# Minibinder design review: 2-hydroxy-6-oxo-6-phenylhexa-2,4-dienoate hydrolase

The target was 2-hydroxy-6-oxo-6-phenylhexa-2,4-dienoate hydrolase from Cellvibrionales.

Target sequence: MKINQYDNSKTLFYISGMFAGSWIWDETHPQIPNARHLLVDDALCNIGGNIEEISEKLIEVINELDTPVTLVGNSLGSLIALNIASKIGDKVEGVIISGSAGFGEVDLGITLDRHNPQGMADKLINLVCYDKDRVSDKALTKTAVSFDKNFRNIVRLIRESNSASAGDIMDKIKCPVHAIWGTDDIITPLDETVPVLERFGISPITISECGHSPMFERPDEFAAIINETLAA

Starting minibinder sequence: MKIELRKKFKKEKEPETIERVLNIIKNLIKSFGIKVEILDMSIEYNEDSDTAILSVTIEIDDEDFDDVPDMVEAGGVKYSVNPDN

The two are predicted to dock like this:
Amino acid sequence: MKINQYDNSKTLFYISGMFAGSWIWDETHPQIPNARHLLVDDALCNIGGNIEEISEKLIEVINELDTPVTLVGNSLGSLIALNIASKIGDKVEGVIISGSAGFGEVDLGITLDRHNPQGMADKLINLVCYDKDRVSDKALTKTAVSFDKNFRNIVRLIRESNSASAGDIMDKIKCPVHAIWGTDDIITPLDETVPVLERFGISPITISECGHSPMFERPDEFAAIINETLAA
Amino acid sequence: MKIELRKKFKKEKEPETIERVLNIIKNLIKSFGIKVEILDMSIEYNEDSDTAILSVTIEIDDEDFDDVPDMVEAGGVKYSVNPDN
């Protein structure tokens, strides 16, 4: 009976959004004791300028791992996780998405200003994380540096995210896909997203009084859902 | 080349929508160094709903086009190229 010894060897591979680094998972992953946690440390805008480029770089990392992975994504990171699963299905045993691009049109309602990177970082973090005052000054400064250094990547990724469709990607995914969504998400609203997810047999688990980043806004509830998913 | 920027909006949001499209144009100039000329601006009101469409036609040098779709669509605005109306 050696199979039960591998329950603690599950590998969760975390893919943050366009702007946020691995810090959005800081209160989540310590509450998931039965897994190895691998986090993409850098914001996606520092890794590449489009979904395919970023996906290819992360696929190289995943192919070098000694185990299959469960991908855990937020926002654009969710769509990249789905794209990866569609391409290397033998390495991906599951995907957990939250606030994913690709299931409806997105409009952030802001304009981008290259000459005010701190102001842009403040606005976007406040939008995606609800309350930028809970984000450390170090994380906000790093986000502003990313806007200054990688402005063109950010513009391209926002454009691609806004109009992305996961439809062709979803048809190629053979592993389970689980969705966790905040009921108050104004960026990827449930009422627009649920009908599209249900076409693919995905029924999202919702978290009340929670916006676009459940892992950051409601980490206890988010972790509990992941623990339950991994136990099944 | 001529590019038409289009944004559908609720009528009560008209000033904010105009400001948003003009700010996209300002940032094409400031952030990408693109020379932009505004040729026309119009609003078409939908009589059957609370919506309208803002259309702004701009002219740019052909060589500057590569960055325009990214910035416009990242701002939530649609575009079309070269309808000679």

All structures here were computed, so every effect on binding is a prediction rather than a measurement.

## Candidate 1

The first candidate changed asparagine 23 to leucine and phenylalanine 32 to glutamine, both in the binder's first helix. The starting design had no reliable placement on the target, so neither original residue had contacts to assign. The pair scored below the start. Its placement was also uncertain, leaving no structural explanation for the drop.

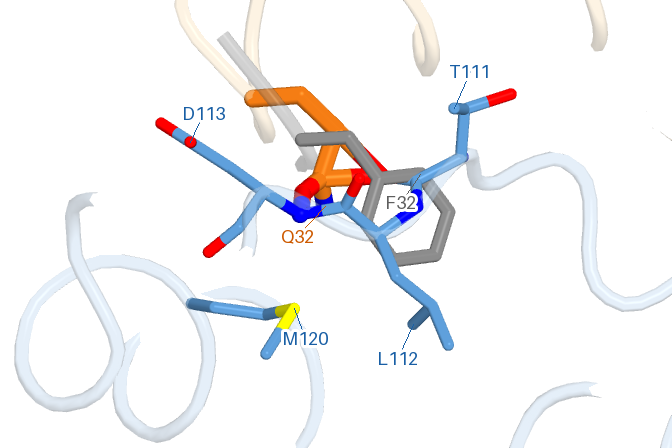
Phenylalanine 32 to glutamine is shown on superimposed binders, with the old side chain gray, the new one orange, and target Thr111, Leu112, Asp113 and Met120 blue. Only one of the repeated predictions is pictured each time, with dashes for its possible hydrogen bonds; only those that persist from model to model count as bonds in the text.

## Candidate 2

In the binder's second helix, aspartate 70 to phenylalanine and alanine 74 to tryptophan put aromatic rings at two positions with no established partners. This candidate scored below the starting design. The added hydrophobic surface did not settle the binder at any definite site.

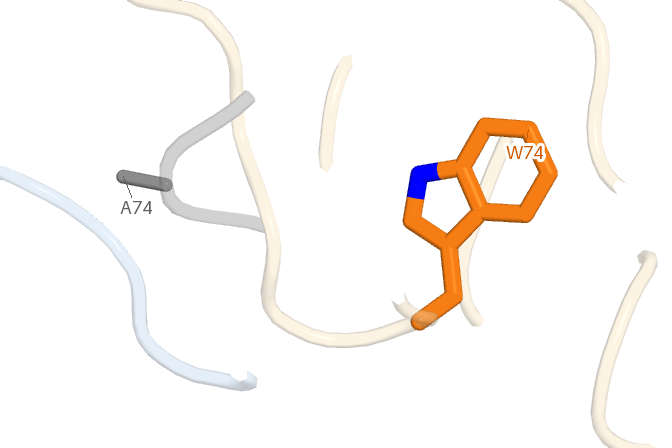
Alanine 74 to tryptophan is shown, with no target residue near enough to draw.

## Candidate 3

Glutamate 73 to arginine reversed a charge in the binder's second helix, where the original contacts were undefined. The starting design remained the best so far, as the mutant scored below it. Neither could be placed dependably, so the cause was unclear.

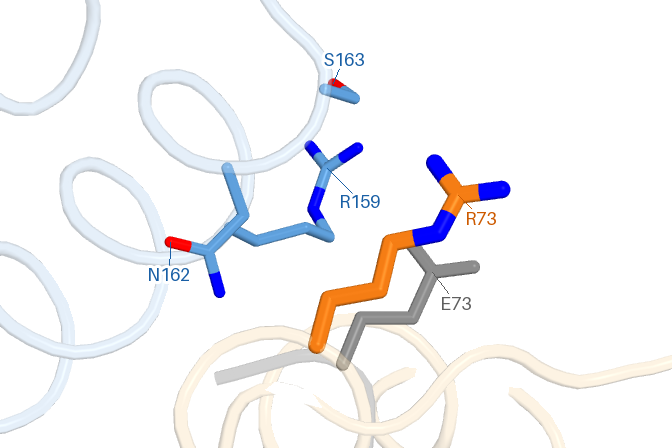
Glutamate 73 to arginine appears beside target Arg159, Asn162 and Ser163.

## Candidate 4

Three consecutive residues of the binder's second helix, none with known partners, changed together: proline 69 to tryptophan, aspartate 70 to tyrosine and methionine 71 to glutamine. The result scored below the start. No trustworthy interface emerged, and the three effects could not be separated.

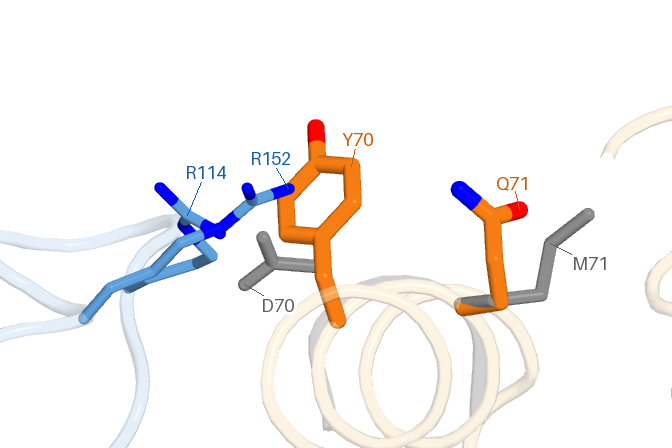
Aspartate 70 to tyrosine and methionine 71 to glutamine are drawn with target Arg114 and Arg152.

## Candidate 5

Arginine 20 to tyrosine and asparagine 27 to glutamine in the binder's first helix were combined with proline 69 to valine in its second. The old residues again had no assignable contacts. This candidate scored above the start and became the best design so far, carrying all three mutations forward.

The binder now had a well-defined position. Its Tyr20 lay against target loop residues Gly109 and Ile110 and hydrogen-bonded to the latter's backbone, while its Gln27 rested on target Thr111 and Asp113. Binder Val69 only grazed target Arg159. Tyrosine may have anchored the loop with its ring and hydroxyl, and removing proline may have steadied the second helix, but no mutation was tested alone.

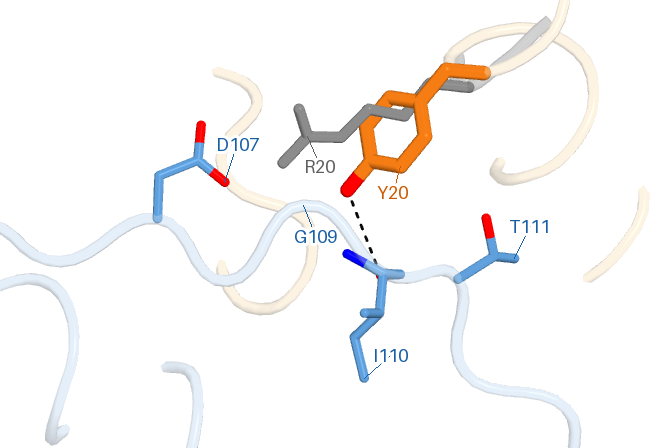
Arginine 20 to tyrosine is shown with target Asp107, Gly109, Ile110 and Thr111.

## Candidate 6

Lysine 26 to arginine altered a residue in the binder's first helix that made no consistent contact with the target. The candidate scored about level with the best design so far and was not kept. Arginine found no steady partner either, which probably explains why exchanging one positive side chain for another mattered little.

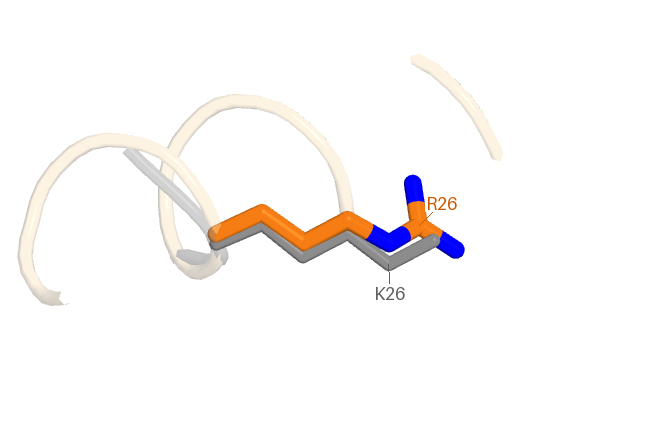
Lysine 26 to arginine is shown, with no target residue within drawing range.

## Candidate 7

This candidate changed phenylalanine 32 to valine, glutamate 73 to arginine and glycine 76 to glutamate. Binder Phe32 had nestled against Phe151, Arg152 and Val155 on a target helix. Binder Glu73 had lain against target Arg159 in a salt bridge, with a backbone hydrogen bond to target Asn162. Gly76, in a binder loop, had brushed target Asp107 and Asn162.

The combination scored far below the best design so far, and its placement became uncertain. Lost aromatic packing, a positive charge facing target Arg159 and a negative one near target Asp107 were all plausible causes.

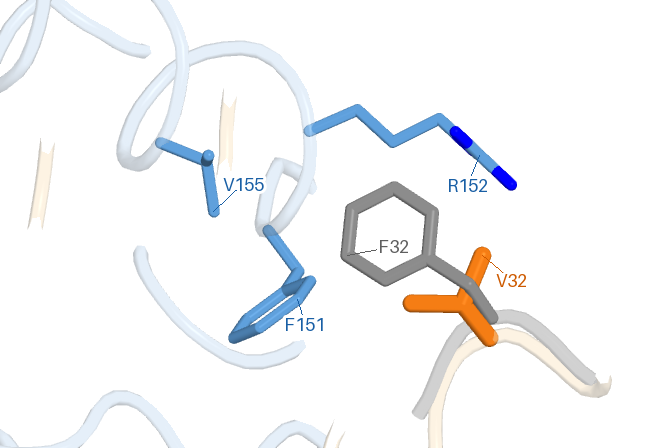
Phenylalanine 32 to valine appears with target Phe151, Arg152 and Val155.

## Candidate 8

The mutations were glutamine 27 to glutamate, valine 69 to tryptophan and alanine 74 to valine. Binder Gln27 had touched target Thr111 and Asp113, and binder Val69 had just reached target Arg159. Binder Ala74 had sat against target Val155, Ile158 and Arg159, its backbone hydrogen-bonded to target Asn162.

Together they scored far below the best design so far, with no dependable binding arrangement. Branched valine may have crowded the space that alanine fitted, or the new glutamate may have been repelled by target Asp113. The tryptophan could not be ruled out either.

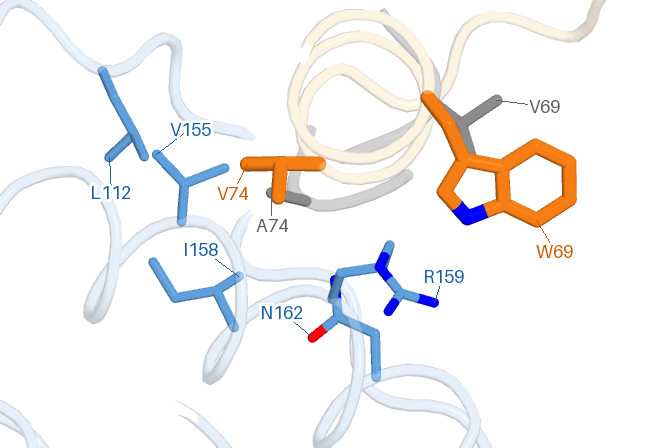
Alanine 74 to valine and valine 69 to tryptophan are drawn with target Leu112, Val155, Ile158, Arg159 and Asn162.

## Candidate 9

Aspartate 67 to tryptophan, aspartate 70 to alanine and alanine 74 to phenylalanine made the binder's second helix more hydrophobic. Its Asp67 had formed a salt bridge with target Arg152, and its Asp70 with target Arg156 and Arg159. Its Ala74 had fitted against target Val155, Ile158 and Arg159.

This version scored far below the best design so far and could not be placed reliably. It probably suffered from losing the acids opposite an arginine-rich helix, from forcing a ring into a close contact, or from both.

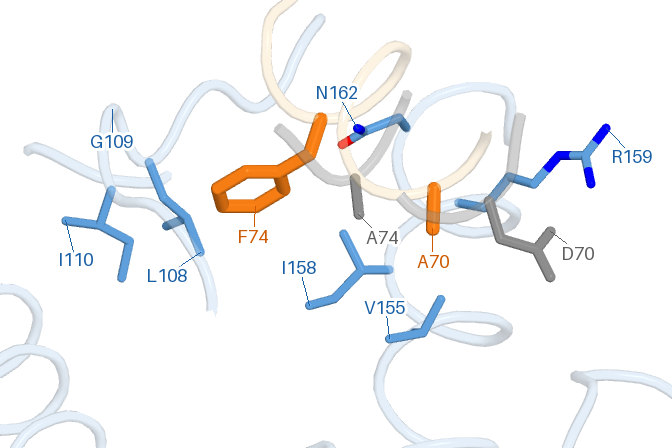
Alanine 74 to phenylalanine and aspartate 70 to alanine appear with target residues including Ile110, Val155, Ile158 and Arg159.

## Candidate 10

Next came glutamine 27 to isoleucine, aspartate 67 to phenylalanine and glycine 75 to alanine. Binder Gln27 had rested on target Thr111 and Asp113, binder Asp67 had paired with target Arg152, and binder Gly75 had skimmed target Asp107 and Ile110.

The candidate scored far below the best design so far, and no clear interface remained. As in candidate 9, an aromatic residue had displaced the acid facing target Arg152. That was a possible shared cause, although other mutations accompanied it both times.

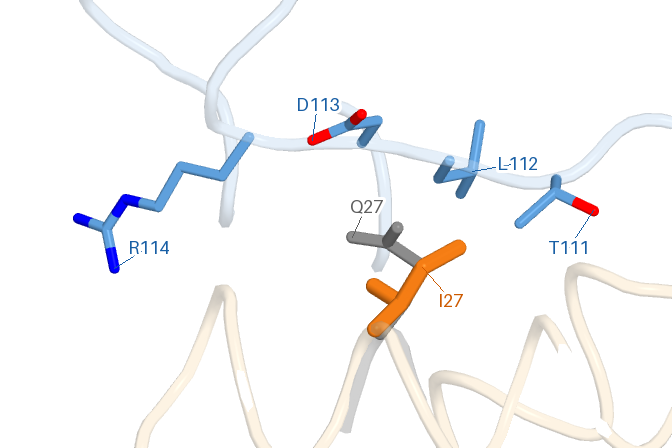
Glutamine 27 to isoleucine is shown with target Thr111, Leu112, Asp113 and Arg114.

## Candidate 11

Asparagine 23 to glutamate replaced a side chain in the binder's first helix that had hydrogen-bonded to target Thr111. Scoring above the best design so far, this candidate took its place, and the mutation was carried forward.

Binder Glu23 leaned on target Thr111 without the former hydrogen bond. Binder Tyr20 gained contact with the same threonine, binder Gln27 reached target Leu112, and binder Met71 shifted from target Val155 to Phe151. The longer, more helix-friendly side chain may have let the helix settle better along the target loop. No new salt bridge appeared to suggest a role for its charge.

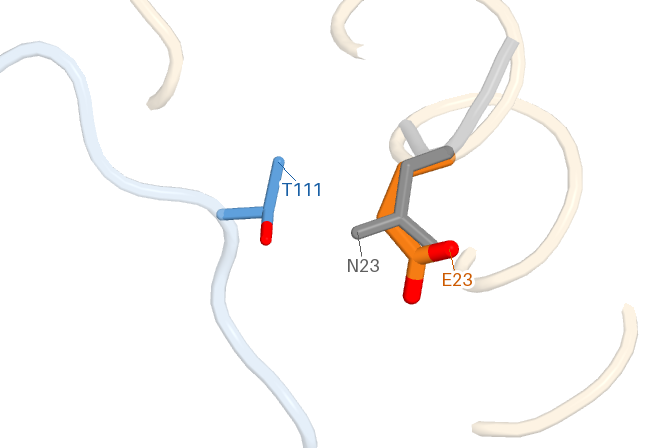
Asparagine 23 to glutamate is drawn beside target Thr111.

## Candidate 12

Aspartate 70 to glutamate was paired with glycine 76 to alanine. Binder Asp70 had bridged target Arg156 and Arg159 while lying against the latter, and binder Gly76 had lightly touched target Asp107 and Asn162. The pair scored roughly even with the best design so far and was not adopted.

Binder Glu70 formed its salt bridges with target Arg152 and Arg156 and pressed against Arg156 and Arg159, while binder Ala76 met target Asp107. However, binder Tyr20 lost its hydrogen bond to target Ile110, and binder Met71 left target Phe151. Gains and losses may have cancelled.

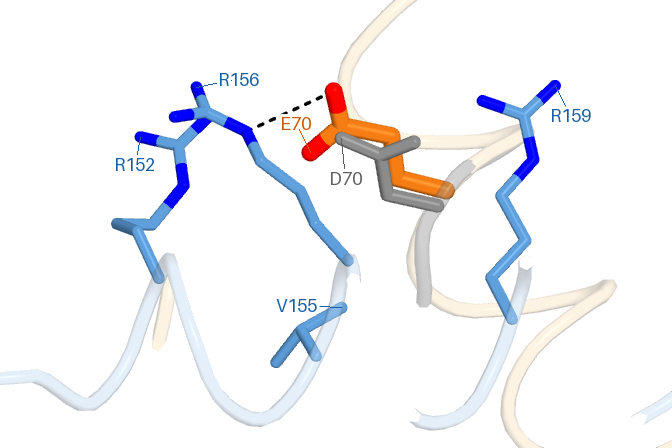
Aspartate 70 to glutamate appears with target Arg152, Val155, Arg156 and Arg159.

## Candidate 13

This candidate combined serine 31 to aspartate with glutamate 73 to glutamine. Binder Ser31 had been tucked against target Arg114 and Phe151, with hydrogen bonds to Arg114 involving the backbone of each residue. Binder Glu73 had paired with target Arg159 and hydrogen-bonded through its backbone to target Asn162.

The result scored far below the best design so far and lacked a settled position. Aspartate may have been too large or too charged for the serine's niche, while neutral glutamine could not preserve the salt bridge.

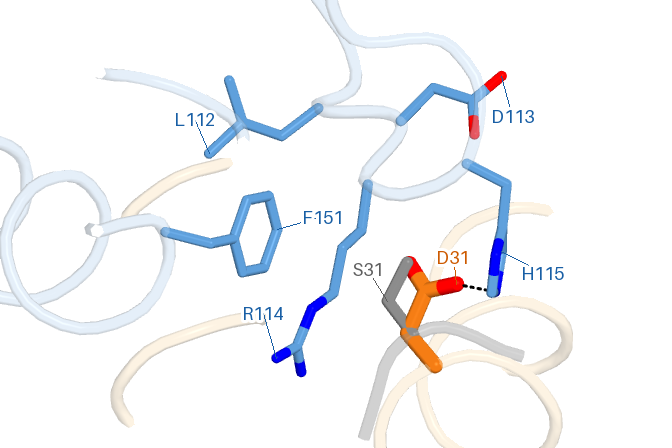
Serine 31 to aspartate is shown among target Leu112, Asp113, Arg114, His115 and Phe151.

## Candidate 14

Serine 31 to threonine added a methyl group to the binder residue that sat against target Phe151 and hydrogen-bonded with target Arg114. On its own, this mutation scored far below the best design so far, and the binder could no longer be positioned with confidence. Since threonine retains a hydroxyl, the likeliest explanation was a lack of room, which would also fit the aspartate in candidate 13.

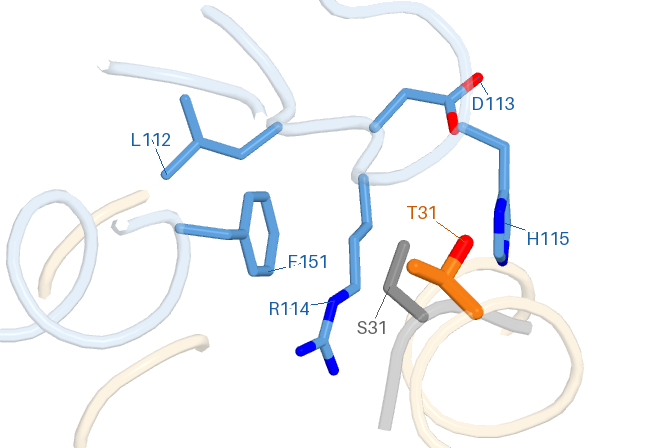
Serine 31 to threonine is shown among target Leu112, Asp113, Arg114, His115 and Phe151.

## Candidate 15

The mutations were isoleucine 24 to leucine, lysine 30 to aspartate and aspartate 70 to asparagine. Binder Ile24 had rested on target Thr111. Binder Lys30 had formed a salt bridge with target Asp113 and met target His115 through packing and a backbone hydrogen bond. Binder Asp70 had paired with target Arg156 and Arg159.

This set scored below the best design so far. Binder Leu24 only grazed target Thr111, binder Asp30 kept just the backbone bond, and binder Asn70 touched and hydrogen-bonded to target Arg159. Packing also shifted around binder Tyr20, Gln27 and Met71. Losing salt bridges on both helices was a likely cost, though looser contact at position 24 may have contributed.

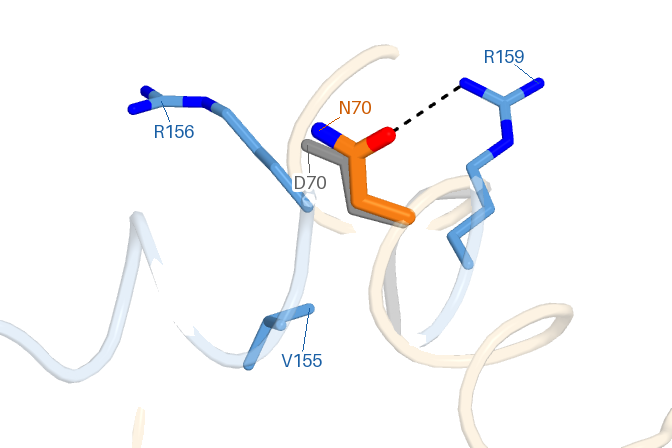
Aspartate 70 to asparagine is drawn with target Val155, Arg156 and Arg159.

## Candidate 16

Aspartate 70 to glutamate was now made alone, lengthening the binder acid that bridged target Arg156 and Arg159. It scored below the best design so far.

The glutamate again paired with target Arg152 and Arg156, this time leaving Arg159 altogether. Binder Lys30 lost its packing against target His115, as did binder Met71 against target Phe151. Aspartate's shorter reach seemed to suit these arginines better. By comparison, the alanine at binder position 76 may have offset this cost in candidate 12.

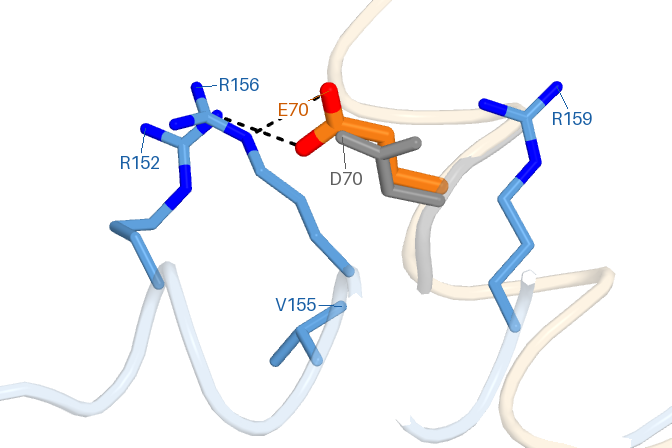
Aspartate 70 to glutamate is shown beside target Arg152, Val155, Arg156 and Arg159.

## Candidate 17

Glutamate 23 to aspartate and glutamate 73 to aspartate shortened two binder acids. The first had leaned on target Thr111, and the second had engaged target Arg159 and, through its backbone, target Asn162. The shortened pair scored far below the best design so far, with no reliable placement. Because charge was unchanged, reduced reach or aspartate's weaker preference for helices was the probable cause, at either or both positions.

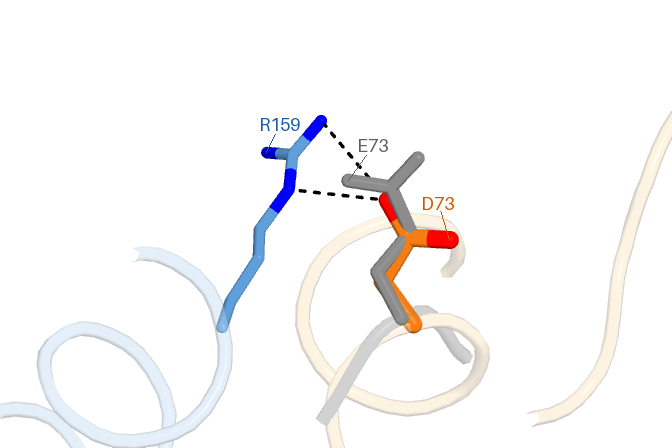
Glutamate 73 to aspartate appears beside target Arg159.

## Candidate 18

Lysine 30 to arginine and phenylalanine 32 to tyrosine both lay in the binder's first helix. The lysine had engaged target Asp113 and His115, and the phenylalanine had covered target Phe151, Arg152 and Val155. The candidate scored above the best design so far, and both mutations were kept.

Binder Arg30 preserved the salt bridge to target Asp113 and the backbone bond to target His115, though not the packing on that histidine. Binder Tyr32 kept the same neighbors, and binder Asp70 stopped packing against target Arg159 while retaining its salt bridges. These contacts did not explain the gain, and neither mutation could be credited separately.

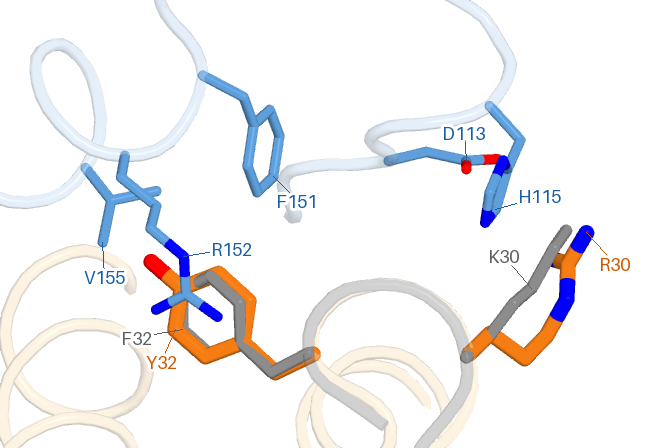
Phenylalanine 32 to tyrosine and lysine 30 to arginine are drawn with target Asp113, His115, Phe151, Arg152 and Val155.

## The resulting design and what the predictions favored

Candidate 18 was the best overall, scoring far above the start with a confidently predicted interface. It carried arginine 20 to tyrosine, asparagine 23 to glutamate, asparagine 27 to glutamine, lysine 30 to arginine, phenylalanine 32 to tyrosine and proline 69 to valine.

Final sequence: MKIELRKKFKKEKEPETIEYVLEIIKQLIRSYGIKVEILDMSIEYNEDSDTAILSVTIEIDDEDFDDVVDMVEAGGVKYSVNPDN

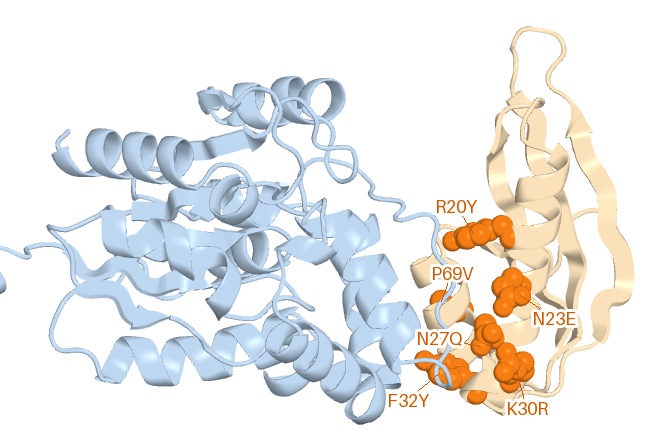
The whole final complex is shown with the target pale blue, the binder pale orange and the side chains that differ from the start as orange spheres.

The predictions favored a binder whose first helix followed the target loop from Gly109 to His115. On the binder, Tyr20 supplied a ring and a hydrogen bond, Glu23 and Ile24 met target Thr111, and Gln27 lay against target Leu112 and Asp113. A positive side chain at position 30 complemented that aspartate, a small serine at 31 fitted against target Arg114 and Phe151, and an aromatic ring at 32 covered target Phe151, Arg152 and Val155.

Opposite target Arg152, Arg156 and Arg159, the models favored acids of particular lengths on the binder's second helix: aspartates at 67 and 70 and glutamate at 73. Binder Met71 and the small Ala74 supplied hydrophobic contact, while binder Lys7 and Lys78 paired with target Asp107 and Glu105, respectively.

The clearest changes to avoid, each tested alone against a defined interface, were threonine at binder position 31 and glutamate at 70. Combined mutations also argued, less specifically, against enlarging binder Ala74, removing or shortening the interface acids, or placing a negative charge near target Asp113. Predicted binding appeared to depend on side-chain size and reach as well as charge.